User: The target is large ribosomal subunit protein uL23 from Staphylococcus aureus: MEARDILKRPVITEKSSEAMAEDKYTFDVDTRVNKTQVKMAVEEIFNVKVASVNIMNYKPKKKRMGRYQGYTNKRRKAIVTLKEGSIDLFN

The starting design is a 90-residue minibinder: DEELIAELDFSAFSPEQQEIARRMLRFFRRQGLSADEVGLDEDDNLIARPPNPAIEFAFDFLNDIFSRRQRREFADLLVEFLRRWRRRNQ

A model of the two together, with the target as the first chain:
Amino acid sequence: MEARDILKRPVITEKSSEAMAEDKYTFDVDTRVNKTQVKMAVEEIFNVKVASVNIMNYKPKKKRMGRYQGYTNKRRKAIVTLKEGSIDLFN
Amino acid sequence: DEELIAELDFSAFSPEQQEIARRMLRFFRRQGLSADEVGLDEDDNLIARPPNPAIEFAFDFLNDIFSRRQRREFADLLVEFLRRWRRRNQ
Repeated sequence: MEARDILKRPVITEKSSEAMAEDKYTFDVDTRVNKTQVKMAVEEIFNVKVASVNIMNYKPKKKRMGRYQGYTNKRRKAIVTLKEGSIDLFN
Repeated sequence: DEELIAELDFSAFSPEQQEIARRMLRFFRRQGLSADEVGLDEDDNLIARPPNPAIEFAFDFLNDIFSRRQRREFADLLVEFLRRWRRRNQ
């Protein structure tokens, strides 16, 4: 599984932007990956060194579309803490 | 960067997209992207030549959130921004 398949998109919110002051960066990641795979992907793509990765799993949520109810897709997010370098994408 | 970005026309983008676009312009400049490395493929996907993993990751994100028309508009903005920045910093 390639790094771009592991690391899907940045999560850019007010909360994630505030976390950057602590060298923490949030990404949507593939639902099948573990901490080690996320670490390797971030280091490869951004040429940085990762101190830690925290994985968060988001359950599908009920979704209303007119008179229909359904579920959102499963989501997995990773908060990556850097020990060297920065990811300026979030500035 | 802020003075140059303020001179650009973001009217093709929603207010939320405009903030993302501004952040991306700064990111690409910091990555050392030059105007002649920016391109569009057959489907108007933003691409960089030669490949760069961080730039490709950011372009993949933009290609997902921008329409074909917006990708073309963003490419024009990015090229203009990078050229103006280069001139000011020679």

How does it sit?

Advisor: It engages through helices 2 and 3. On helix 3, Phe57 lies among target residues including Leu7, Pro10 and Phe46. On helix 2, Arg23, Arg26, Phe27 and Arg30 meet the target's tail, Asp88 to Asn91. Every structure and binding effect described here is computed, not measured.

User: What do R23L and F57Y do?

Advisor: This mutant scores below the start, which remains the incumbent. Leucine cannot make Arg23's hydrogen bond to the target's Phe90 backbone, and tyrosine adds a hydroxyl to a largely nonpolar site. No reliable pose emerges to show which matters.

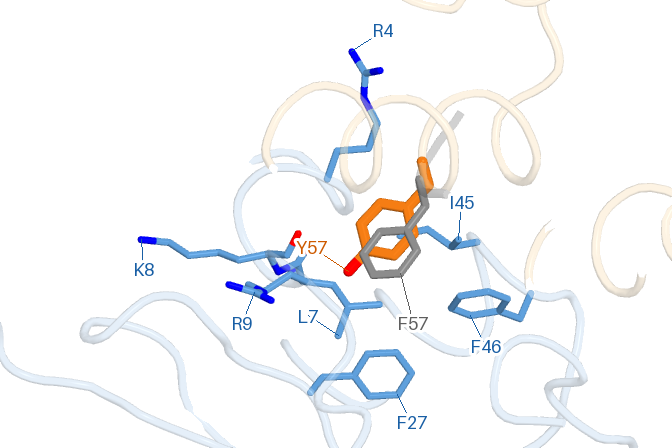
F57Y near target Leu7, Arg9 and Phe46, with the old side chain gray, the new one orange and target residues blue. In every panel, a dashed line is a polar contact in that particular model; only those that persist from model to model count as bonds in the text.

User: And R23L with R30N?

Advisor: Predicted binding is weaker. Helix 2 gives up arginines that touch target Ile12, Asn91 and Asp88. Losing positive charge near the acidic tail may hurt, but the mutant's placement is uncertain.

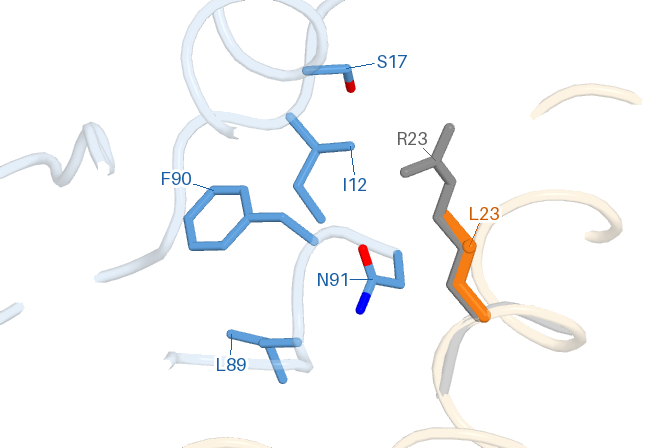
R23L beside target Ile12, Phe90 and Asn91.

User: What about E19M, R30N, R49K and F57Y?

Advisor: Together they are predicted to improve binding, and this mutant becomes the incumbent. Met19 reaches target Ile12, where glutamate has no lasting contact. Asn30 hydrogen-bonds to target Asp88, while Tyr57 keeps most of the ring's packing and bonds to the target's Leu7 backbone. Lys49, in a loop, stays off the interface. No single substitution can take the credit.

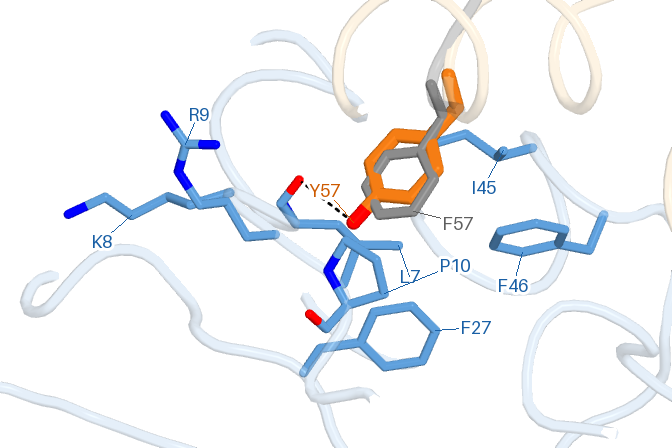
F57Y among target Leu7, Pro10, Ile45 and Phe46.

User: How do R23L and F61V fare on that background?

Advisor: They score far below it, with no dependable pose. In the incumbent, Arg23 hydrogen-bonds to target Ser17 and Asn91, and Phe61 on helix 3 covers target Pro10 and Ile12. Valine may be too short to replace that ring.

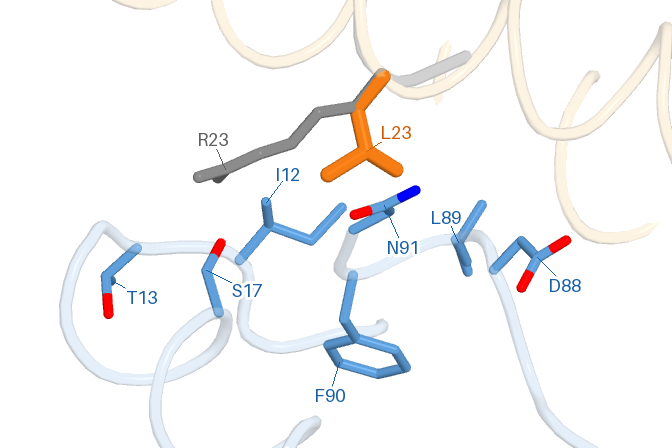
R23L near target Ser17, Phe90 and Asn91.

User: What happens with R26P and Y57F?

Advisor: Predicted binding is much weaker, and the pose is unresolved. The substitutions remove side-chain groups that bond to the target backbone at Asn91 and Leu7. Proline probably also distorts helix 2.

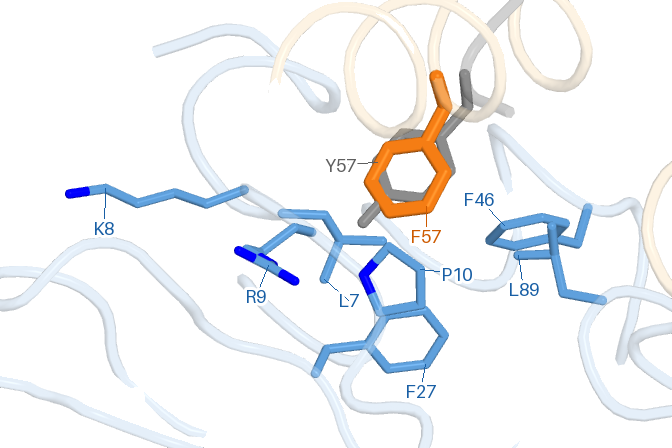
Y57F beside target Leu7, Arg9 and Phe46.

User: And R26N with F61L?

Advisor: The pair is predicted to be very harmful. Asparagine may not reach target Asn91 as Arg26 does, and leucine offers target Pro10 and Ile12 less surface than Phe61. Without a trustworthy pose, both explanations are inferences.

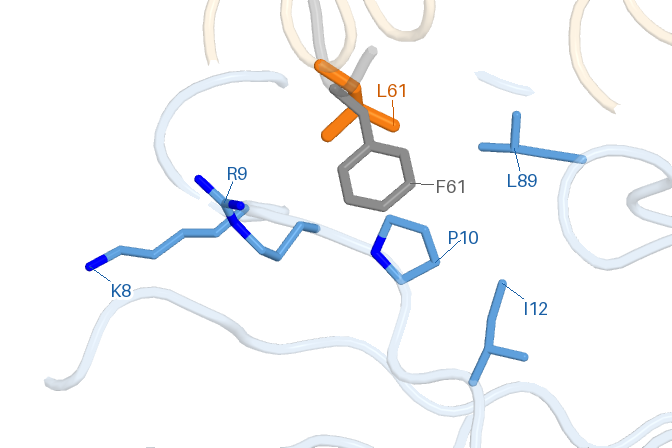
F61L near target Arg9, Pro10 and Ile12.

User: What about R23L with E73R?

Advisor: This mutant scores far above the incumbent and replaces it. Leu23 trades arginine's hydrogen bonds for packing against target Phe90. Binder Met24 and Phe27 also gain that ring, leaving target Leu89 and Asp88 respectively, which suggests a new hydrophobic cluster. Arg73, on helix 4, makes no lasting contact, though a contribution cannot be excluded. Given the earlier R23L mutants, leucine's value seems to depend on its neighbours.

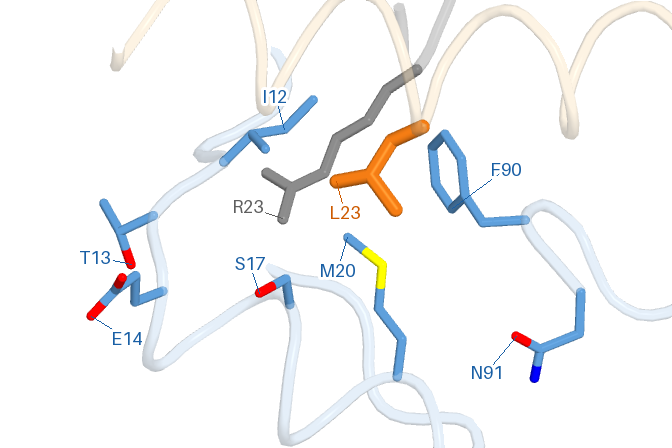
R23L among target Ser17, Met20 and Phe90.

User: What do F27L and Y57T do?

Advisor: They are predicted to impair binding severely, leaving no clear pose. Binder Phe27 touches target Phe46, Leu89 and Phe90, while Tyr57 spans target Leu7, Pro10 and Ile45. Smaller side chains probably leave both sites underfilled.

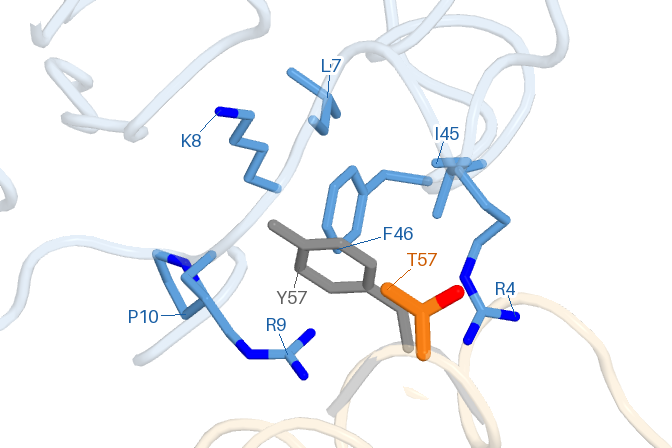
Y57T near target Leu7, Pro10 and Ile45.

User: And N30R, Q31N, A54R and F61W?

Advisor: Predicted binding is far weaker, with placement uncertain. Asn30 bonds to the backbone of the target's tail, which Gln31 only grazes. Ala54 sits against target Ile45 and Phe46, and Phe61 against target Pro10, so larger residues may crowd helix 3.

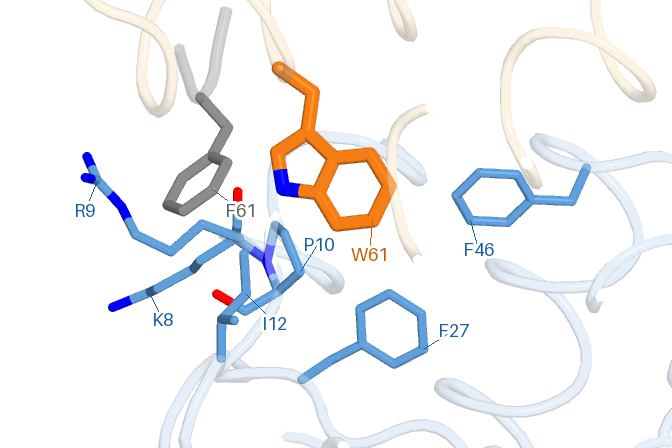
F61W beside target Arg9, Pro10 and Ile12.

User: What if L23R and N30R restore the original arginines?

Advisor: The mutant scores far below the incumbent. Arg23 bonds to the backbone of target Phe90 instead of packing against it, and binder Met24 and Phe27 lose that residue too. Arg30 touches the tail without asparagine's hydrogen bonds. This supports a role for the cluster, without separating the two substitutions.

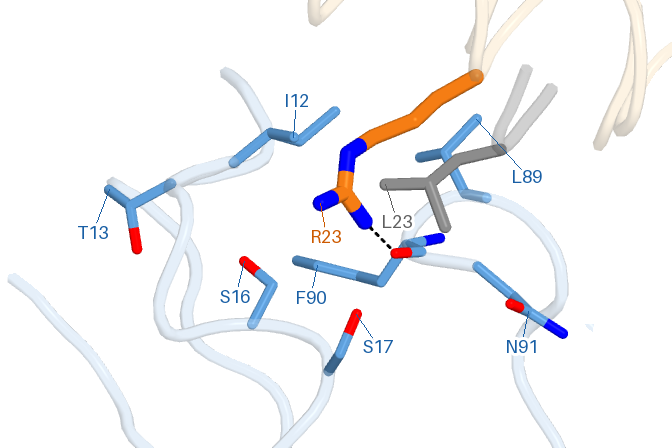
L23R near target Leu89, Phe90 and Asn91.

User: How about P50L and D60S?

Advisor: They are predicted to be helpful, and both carry forward. Loop position 50 has no persistent target contact before or after. Ser60 on helix 3 loses aspartate's salt bridge to target Arg4, and binder Asp64 loses its bridge to target Arg9. The contacts do not explain the gain.

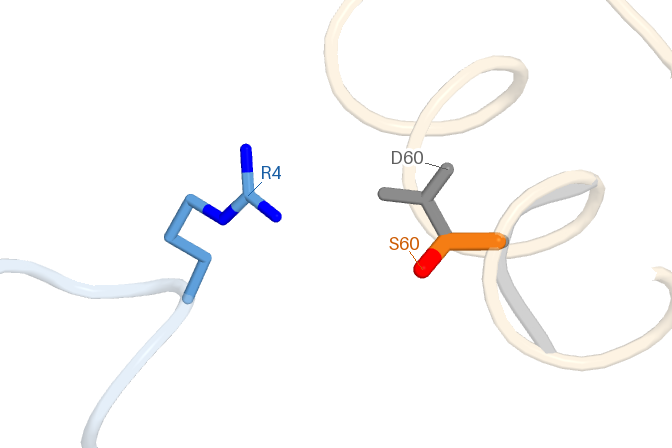
D60S beside target Arg4.

User: What do L23M and N30K do?

Advisor: Predicted binding is much weaker. Met23 keeps leucine's contacts with target Met20 and Phe90 and adds target Ile12, which binder Met19 loses. Lys30 merely rests against target Asn91, without Asn30's bonds to the tail's backbone. A looser hold on the tail is a plausible cause.

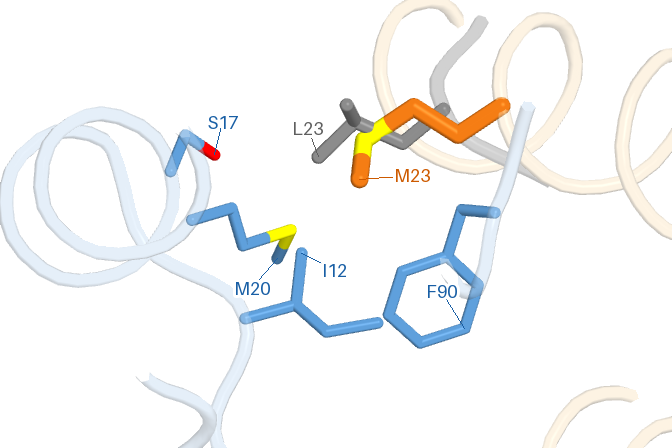
L23M among target Ile12, Met20 and Phe90.

User: And L23R, A54L, F61L and N63S?

Advisor: This combination scores far below the incumbent and has no reliable pose. It puts charge beside target Met20 and Phe90, adds bulk against target Phe46, and removes the ring over target Pro10. Any of these could hurt. In the incumbent, Asn63 lies off the interface.

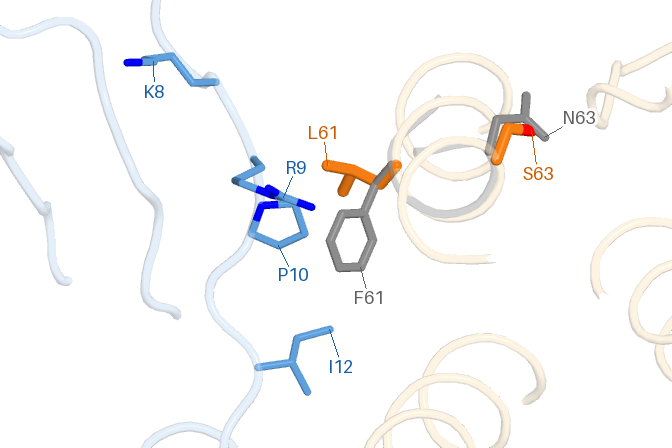
F61L and N63S, with target Arg9, Pro10 and Ile12.

User: What about M19H with I20Y?

Advisor: They are predicted to impair binding greatly. Met19 and Ile20 on helix 2 both lean on target Ile12. His19 hardly reaches it, while Tyr20 keeps that contact and hydrogen-bonds to target Arg9. The binder shifts, and its Leu23 and Met24 leave target Phe90, a loss that may outweigh the new bond.

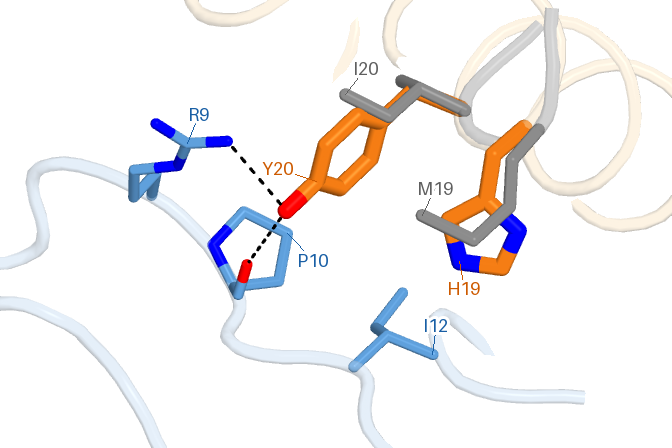
M19H and I20Y near target Arg9, Pro10 and Ile12.

User: How do R26M, F27W, F61W and D64T fare?

Advisor: They are predicted to be very harmful, with no settled pose. Methionine cannot reproduce Arg26's bond to the target's Phe90 backbone, and the tryptophans may be too large for the phenylalanine sites. Asp64 has no stable contact in the incumbent.

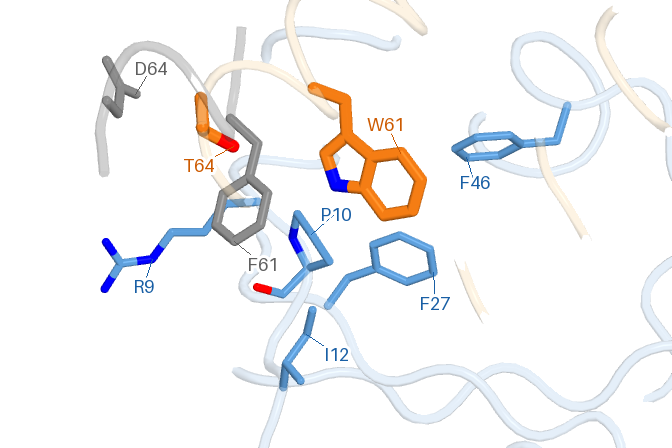
F61W and D64T, with target Arg9, Pro10 and Ile12.

User: And L23G with A54Q?

Advisor: Predicted binding is far weaker. Glycine removes the side chain meeting target Met20 and Phe90 and may loosen helix 2. Glutamine may obstruct Ala54's close backbone approach to target Ile45. The pose is too uncertain to confirm either.

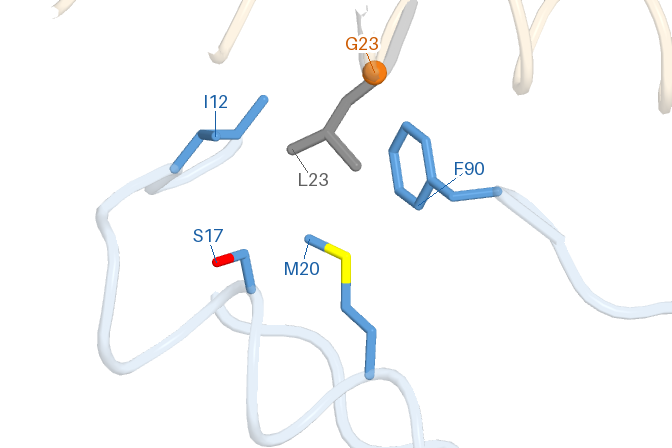
L23G beside target Met20 and Phe90.

User: What about L23K, R26Y, Q31Y and Y57R?

Advisor: The mutant scores far below the incumbent and cannot be placed reliably. Lys23 and Arg57 bring charge to largely nonpolar sites, which is probably costly. Tyrosines replace Arg26, which holds target Phe90, and Gln31, which only brushes target Leu89.

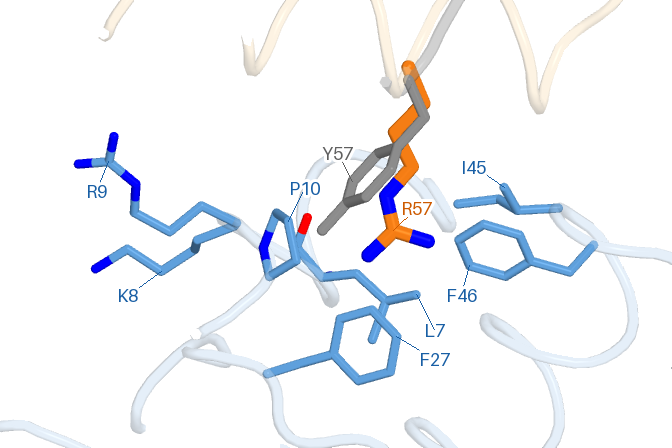
Y57R among target Leu7, Arg9, Pro10 and Phe46.

User: Where does that leave the design?

Advisor: The best design carries E19M, R23L, R30N, R49K, P50L, F57Y, D60S and E73R, and its predicted binding is far stronger than the start's, with a confidently modelled interface: DEELIAELDFSAFSPEQQMIARLMLRFFRNQGLSADEVGLDEDDNLIAKLPNPAIEYAFSFLNDIFSRRQRRRFADLLVEFLRRWRRRNQ

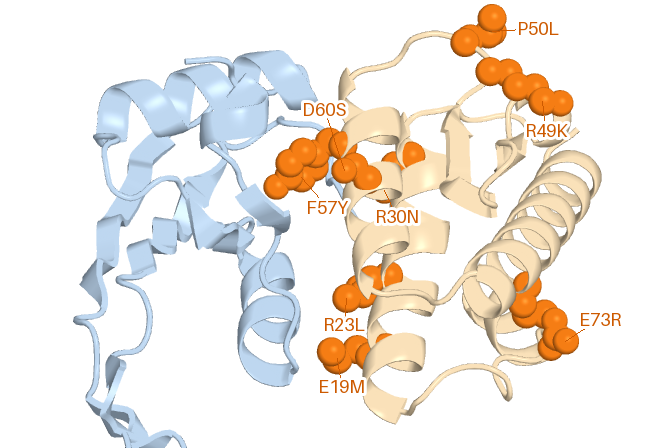
The final complex, with the target pale blue, the binder pale orange and side chains that differ from the start as orange spheres.

User: What does this target want from a binder?

Advisor: On helix 2, the predictions favor nonpolar Leu23, Met24 and Phe27 around target Phe90, with Met19 and Ile20 against target Ile12. Arg26, Arg29 and Asn30 supply hydrogen bonds to the backbone of the target's tail.

On helix 3, they favor a small Ala54, whose backbone bonds to target Ile45, and Phe61 over target Pro10 and Ile12. Between them, Tyr57 combines aromatic packing with bonds to the target backbone at Leu7 and Arg9. The salt bridges from binder positions 60 and 64 appear dispensable.

The predictions disfavor charge or glycine at 23 once the cluster forms, long cationic residues at 30, proline at 26, bulk at 54, nonaromatic residues at 57, and larger or smaller replacements for the binder's Phe27 and Phe61. Every mutant combines substitutions, so each of these preferences is an inference.